# Side-chain swaps in a nanobody against a Nitrosocosmicus DUF35 domain-containing protein

Our target is a DUF35 domain-containing protein from Nitrosocosmicus: MSLFDLILQNASYGKLVTSFCVNCNKYMWPPNYICNCCNSKTSLRKIKRVGILLEKTQSNILGREGTFGIGEFGGIRLIGTIKEDVRIGEVIRIHEIGIKNGRLDIKFTILSS

The starting nanobody, numbered sequentially rather than by an antibody scheme: EVQLVESGGGQVETGGSLRLSCQASGSLSSITFMAWFRQRPGKEREFVATIRMSDNFITYGSSVKGRFTISRDNAKSTVYLQMNSLKPEDTAVYYCYADGYIDDSWGQGTQVTVSS

Backbone model:
Amino acid sequence: MSLFDLILQNASYGKLVTSFCVNCNKYMWPPNYICNCCNSKTSLRKIKRVGILLEKTQSNILGREGTFGIGEFGGIRLIGTIKEDVRIGEVIRIHEIGIKNGRLDIKFTILSS
Amino acid sequence: EVQLVESGGGQVETGGSLRLSCQASGSLSSITFMAWFRQRPGKEREFVATIRMSDNFITYGSSVKGRFTISRDNAKSTVYLQMNSLKPEDTAVYYCYADGYIDDSWGQGTQVTVSS
């Protein structure tokens, strides 16, 4: 079972994890058993759920939910869906984590309260 | 743990100005961005402005763009919110937020009241 398969398995239960290096105090994406800075072993850790919207694009495949964004969370970049009216640079959070069509399905929302 | 201390809130007439300050202290390992939020009476907390620490990329909420300015002082670990052309609808508790790689922190908030 690959490291990605473990991540997808956790995502099917609503849990998003990735490689974390305790020595460098950082998450890694894509995941790796070895830290790319210090070569120490990594462990799986839940991704930080608050971040910032970096990029946004429209897609007609999912209608209104077809707006996709790149968010940065704890120094890593993730792709998720987001409401069309959320602006680049806004503070966002990971609202839902799951699997759709065999791939990660992450939904972002604004950080309101 | 990072501690955030806001100051500069108060009462001001419509059209007036206030400057909020947020000083960060403590051990937040590396701050990635800082932000201002506000909670207007009877509403959910809403985004006001962000500043990304790596490159000073700044974003404003649509209701404050052109009137509010976020800035920072690297030497003092302080972020400011200059609020000009204030309106009664800007009345809210304003919160400072700091986001790091593994942790985050909120201030206690400072009240801003804009009278007619």

Every structure and binding effect here is a computed estimate that only experiments could confirm.

Round 1. We begin with D99T/Y101T in the binder's CDR3, and predicted affinity is much lower. In the starting design, D99 forms a salt bridge with target K48, while Y101 lies against the target's loop glycines G74 and G75. Threonine offers neither the charge nor the broad ring. The variant has no reliable pose, so we cannot see what replaces those contacts, and the start remains our working design.

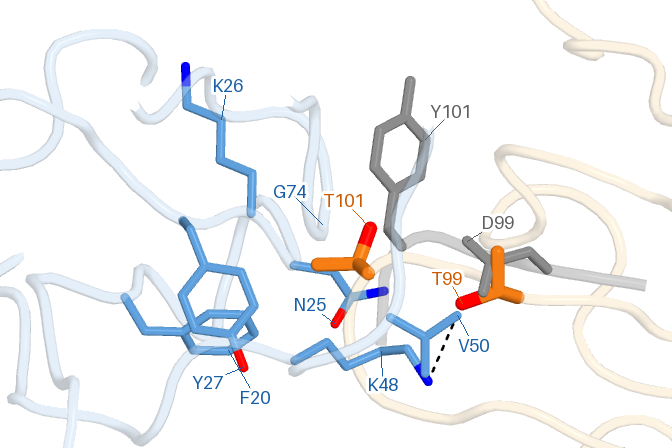
D99T/Y101T near target K48, V50 and G74, with old side chains gray, new ones orange and target residues blue. These views use one predicted model apiece and draw its polar contacts as dashes; a bond that most other predictions lack is treated as absent in the text.

Round 2. Next comes I102V/D103T, also in CDR3, which gives lower predicted affinity. Binder I102 rests on target F20 and N25, and D103 only brushes K48. Valine is a carbon shorter and may not reach as well, but with paired swaps and an uncertain pose, that is a guess.

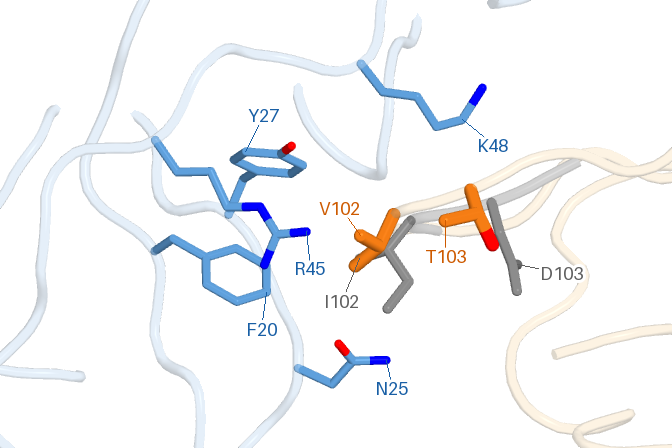
I102V/D103T near target F20, N25 and K48.

Round 3. With F33V/T59I, predicted affinity is far lower. F33, in CDR1, covers target strand residues G51, I52 and V91, and T59, in CDR2, sits against target G89. Glycine leaves room for a flat ring, which valine probably cannot fill. No dependable pose emerges, and either swap could be responsible.

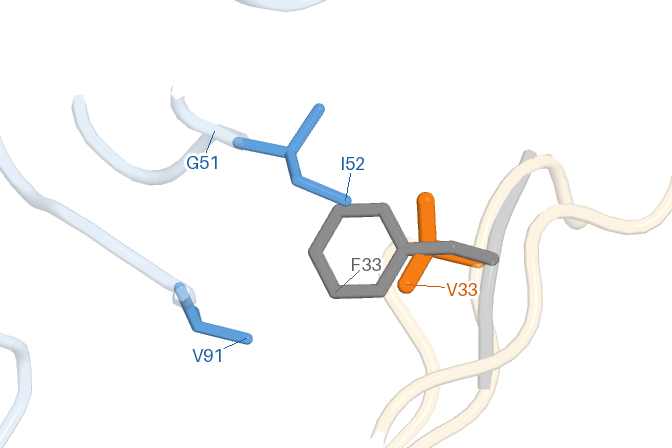
F33V, overlaid on the earlier design's pose, with target G51, I52 and V91.

Round 4. Now we take D99N alone, and predicted affinity is higher. The salt bridge to target K48 gives way to a hydrogen bond with the backbone of target V50. Asparagine is about the size of aspartate, but its amide can donate a hydrogen bond, which may suit this strand better. Elsewhere, binder T59 gains a hydrogen bond to the backbone of target I88, and Y101 loses its contact with G74. This becomes the working design.

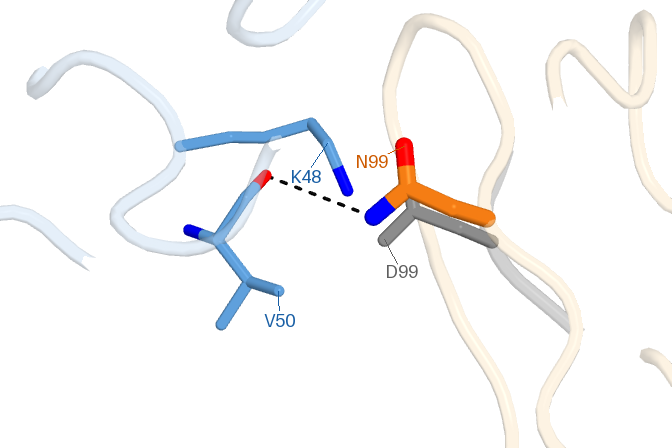
D99N beside target K48 and V50.

Round 5. For G100S/I102V in CDR3, predicted affinity is much lower. The backbone of binder G100 hydrogen-bonds to target K48, whereas serine only grazes it. V102 loses target F20 and makes just faint contact with N25 and K48.

The changes spread further. Binder R52 gains a salt bridge to target E72, Y101 regains G74, and T59 shifts its hydrogen bond from I88 to G89. Meanwhile, binder F57 leaves target I88, and Y60 loses a backbone hydrogen bond to R87. The new contacts apparently do not make up for the lost ones.

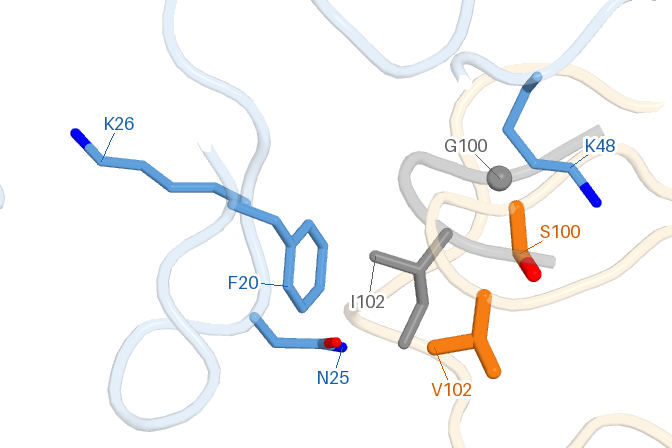
G100S/I102V near target F20, N25 and K48.

Round 6. We try D104N, and predicted affinity comes out far lower. This CDR3 aspartate only skims target K48 and V50, and the variant cannot be placed reliably. Its charge may matter near the lysine, but such light contacts do not explain so large a drop.

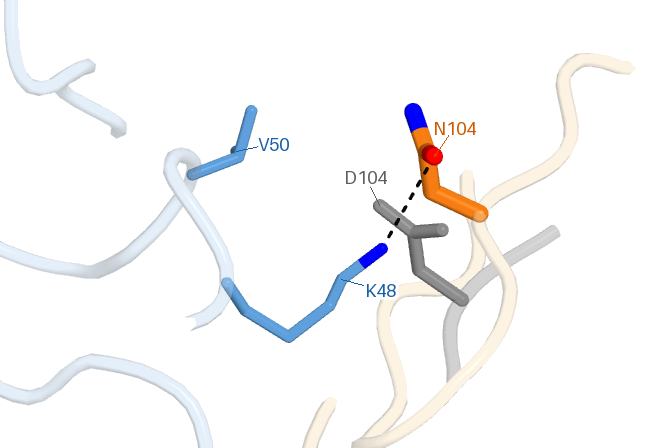
D104N beside target K48 and V50.

Round 7. The pair N99F/I102H also has much lower predicted affinity, with no trustworthy pose. Phenylalanine cannot make the side-chain hydrogen bond that binder N99 offers the backbone of target V50. Histidine brings a polar ring where isoleucine meets target F20 and N25. Either could plausibly upset the fit of CDR3.

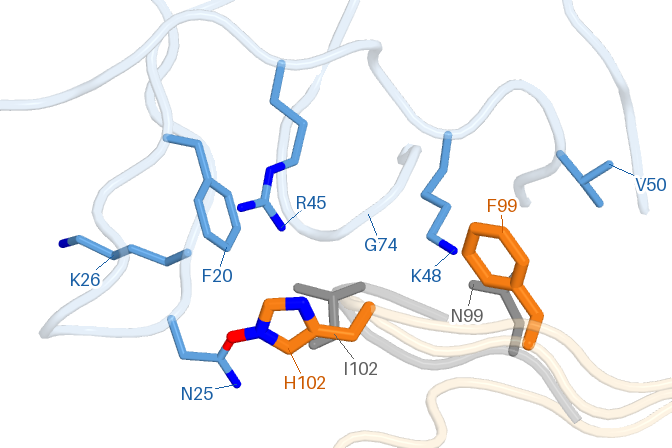
N99F/I102H near target F20, N25, K48 and V50.

Round 8. After the single swap T59M in CDR2, predicted affinity is lower. Methionine keeps the contact with target G89 and reaches R87, while binder Y101 regains G74. But the hydrogen bond to the backbone of target I88 is gone, suggesting that threonine's hydroxyl is worth more here than the added packing.

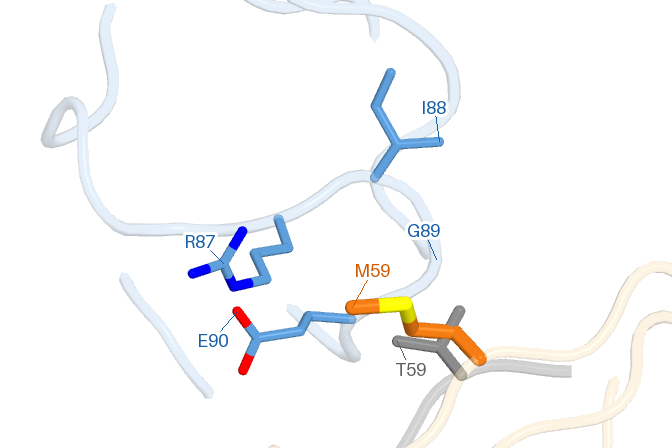
T59M beside target R87, I88 and G89.

Round 9. F33L/D103V leaves predicted affinity far lower. Leucine replaces the flat ring over target G51, I52 and V91, and valine removes a negative charge at the fringe of target K48. The ring has the more substantial contacts to lose, but the pose is unresolved and this round cannot separate the swaps.

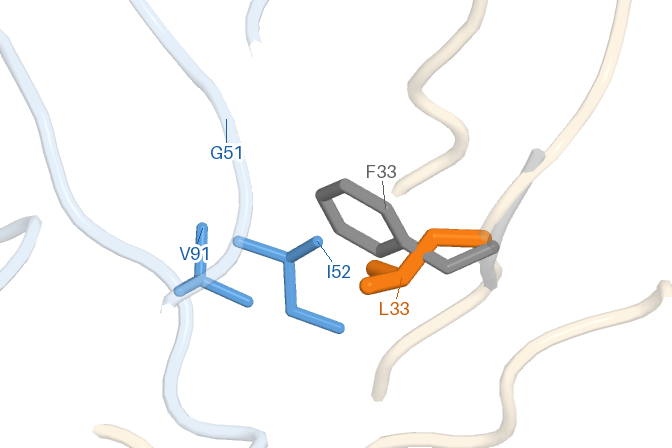
F33L, overlaid on the earlier design's pose, with target G51, I52 and V91.

Round 10. With R52Y/D104E, predicted affinity is higher. In CDR2, binder R52 hardly reaches target L54. Tyrosine lies against target I52, L54 and E72, and also hydrogen-bonds to E72. A ring tipped with a hydroxyl seems well matched to hydrophobic side chains beside a carboxylate. Binder E104 keeps its charge and only brushes target V50. The contacts point toward the tyrosine, though the swaps arrive together, and both enter the working design.

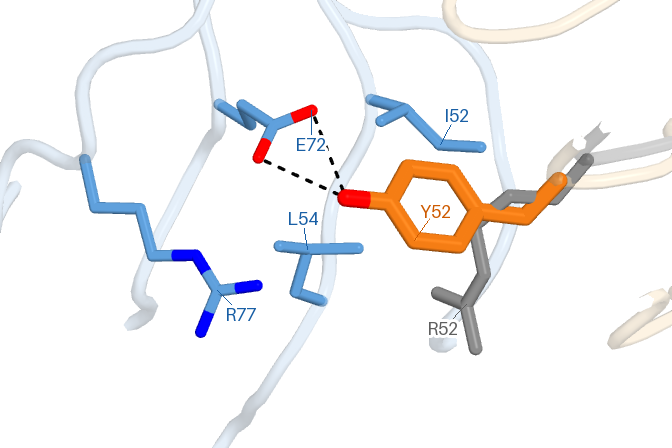
R52Y with target I52, L54, E72 and R77.

Round 11. Here the swap is F33H, and predicted affinity is much lower. Histidine keeps a flat ring, but a smaller, more polar one, and we get no settled pose. The patch formed by target G51, I52 and V91 appears to need more than flatness.

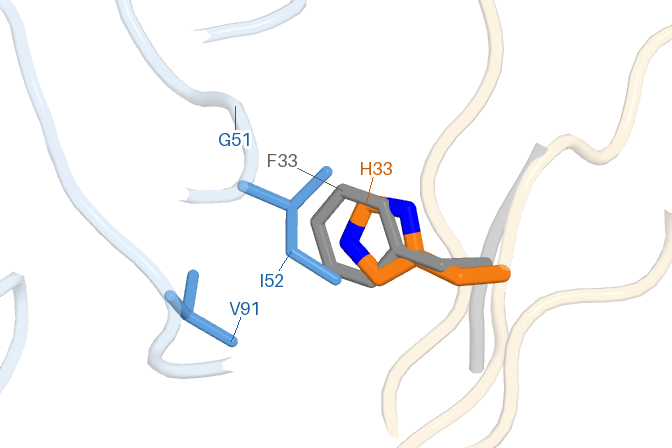
F33H, overlaid on the earlier design's pose, with target G51, I52 and V91.

Round 12. For A35Y/T59I, predicted affinity is again far lower, and the pose is uncertain. Binder A35, in CDR1, just meets target V91, and there may be no room there for tyrosine. Isoleucine keeps the branching of T59 but lacks the hydroxyl to bond with the backbone of target I88.

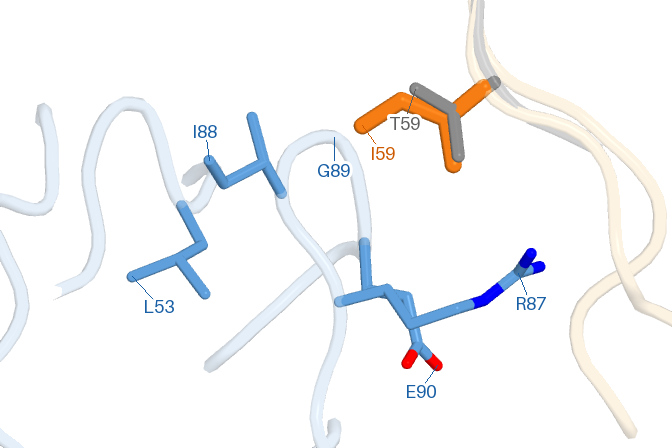
T59I, overlaid on the earlier design's pose, with target R87, I88 and G89.

Round 13. We move to T32L/F57M, for which predicted affinity is higher. In CDR1, T32 only grazes target E72, while the longer leucine settles against G74. In CDR2, methionine keeps the contact that phenylalanine makes with target I88. Added nonpolar contact at the glycine loop could explain the gain, as could a more adaptable fit at I88. Both swaps join the working design.

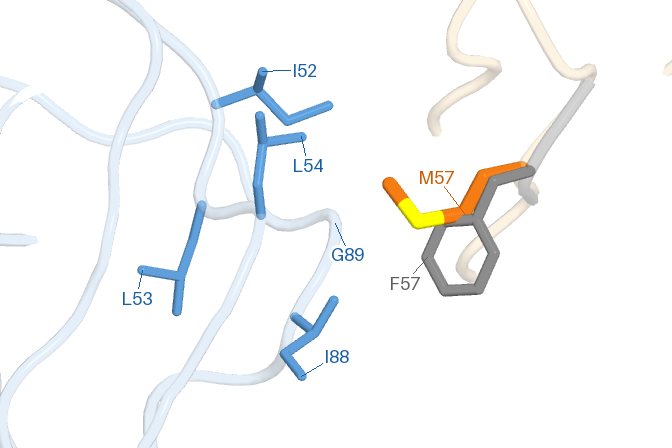
F57M near target I52, L54 and I88.

Round 14. A35I/I102L gives much lower predicted affinity and no reliable placement. Isoleucine adds bulk where binder A35 approaches target V91. Leucine matches I102 in size but branches differently against target F20 and N25. Crowding at the first site or a shape mismatch at the second could account for the result.

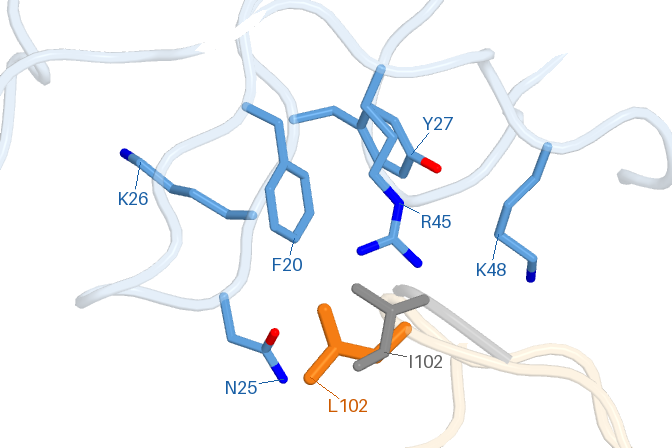
I102L, overlaid on the earlier design's pose, with target F20 and N25.

Round 15. With Y52S on its own, predicted affinity is lower. The binder's tyrosine spans target I52, L54 and E72, whereas serine makes no lasting contact. Serine still has a hydroxyl, but presumably holds it too far from E72 and has no ring to cover the hydrophobic residues.

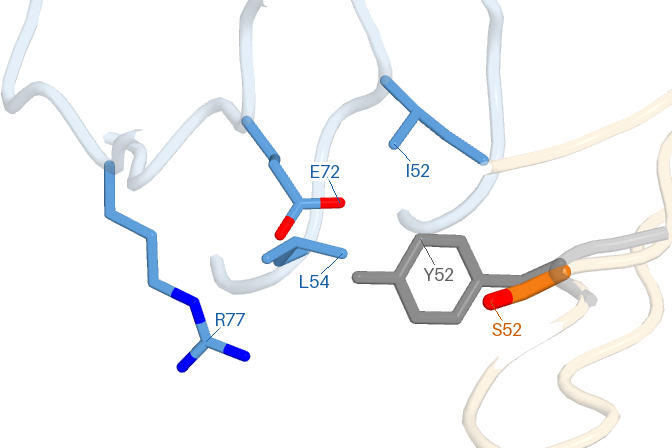
Y52S with target I52, L54 and E72.

Round 16. Next is M57I, and predicted affinity is lower. Binder M57 rests on target I88, but isoleucine keeps no consistent contact with the target. Since phenylalanine also reaches I88, this position seems to need reach as well as hydrophobicity.

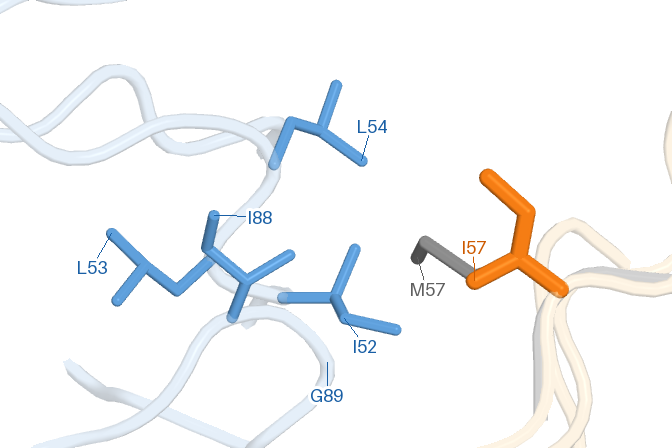
M57I near target I52, L54 and I88.

Round 17. Now F33L appears alone, and predicted affinity is far lower, without a credible pose. So this swap is enough by itself to cause a large drop. Leucine is hydrophobic but not flat, and histidine is flat but polar. Target G51, I52 and V91 seem to favor the combination that phenylalanine provides.

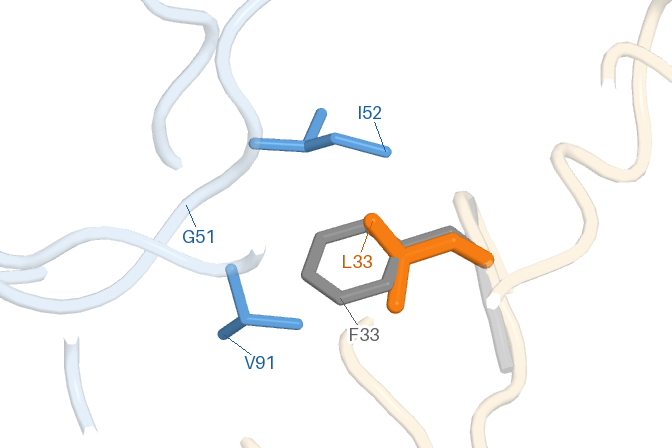
F33L as a single swap, overlaid on the earlier design's pose, with target G51, I52 and V91.

Round 18. For A35M/E104I, predicted affinity is much lower. Methionine enlarges the binder's alanine beside target V91, and isoleucine removes the acidic group that brushes target V50. Both kinds of change have accompanied large drops before, but the pose is undetermined, and the light original contacts cannot tell us which matters.

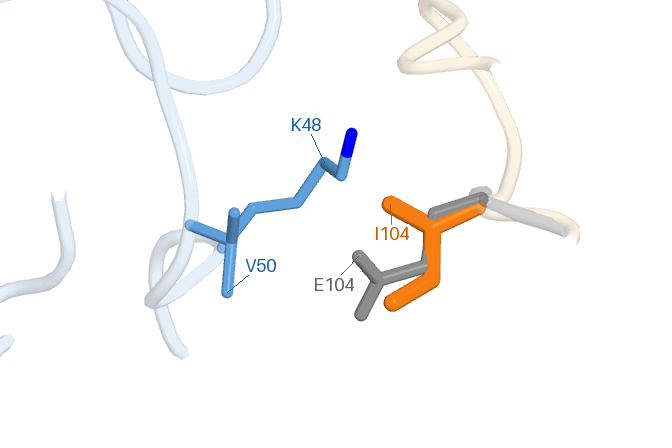
E104I, overlaid on the earlier design's pose, with target K48 and V50.

Round 19. With N99W/Y101H, predicted affinity is far lower. In the working design, N99 hydrogen-bonds to target K48 and the backbone of V50, and Y101 lies on target G75. Tryptophan is probably too bulky to reproduce those bonds, and histidine offers a smaller face to the glycine. Without a dependable pose, both explanations remain tentative.

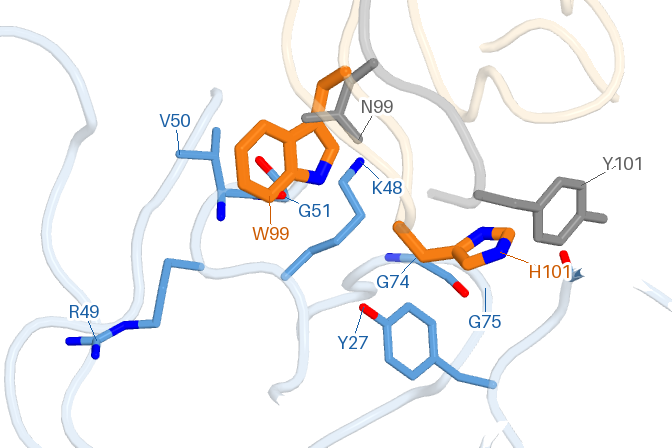
N99W/Y101H, overlaid on the earlier design's pose, with target K48, V50 and G75.

The best design overall comes from round 13 and carries T32L/R52Y/F57M/D99N/D104E. Its predicted affinity is much higher than the start's, and its interface is modelled with confidence.

Its sequence is: EVQLVESGGGQVETGGSLRLSCQASGSLSSILFMAWFRQRPGKEREFVATIYMSDNMITYGSSVKGRFTISRDNAKSTVYLQMNSLKPEDTAVYYCYANGYIDESWGQGTQVTVSS

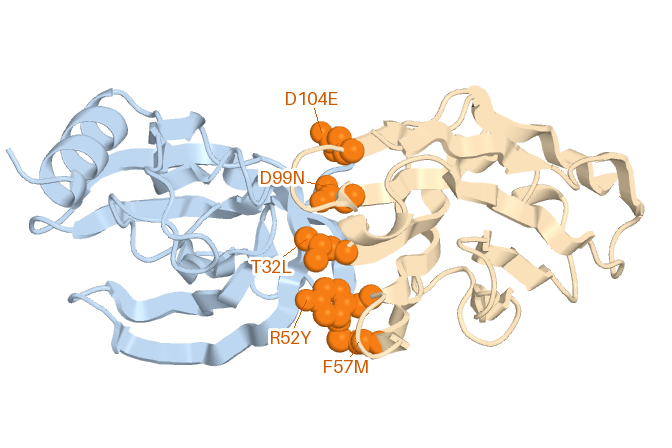
The final complex, with the target pale blue, the binder pale orange and side chains that differ from the start as orange spheres.

So what does this target want from a binder? The predictions favor a flat, nonpolar ring at binder position 33 over target G51, I52 and V91, and tyrosine at 52 to cover target I52 and L54 while bonding to E72. They favor modest polar side chains facing the target's backbone: asparagine at 99 for V50 and threonine at 59 for I88. Leucine at 32 and methionine at 57, favored as a pair, meet target G74 and I88.

The rest of CDR3 holds on through binder Y97 at target V50, the backbones of G100 and D103 at K48, Y101 at G75, and I102 at F20 and N25. The framework contributes too, though we never vary it: binder F37 and W106 meet target L111, F47 meets E90, and E44 meets S113.

The predictions argue against leucine or histidine at binder position 33, short side chains at 52 and 57, losing the hydroxyl at 59, and losing the negative charge at 104. With less certainty, because those swaps come only in pairs, they also discourage enlarging A35, placing large rings at 99, and disturbing G100 through D103.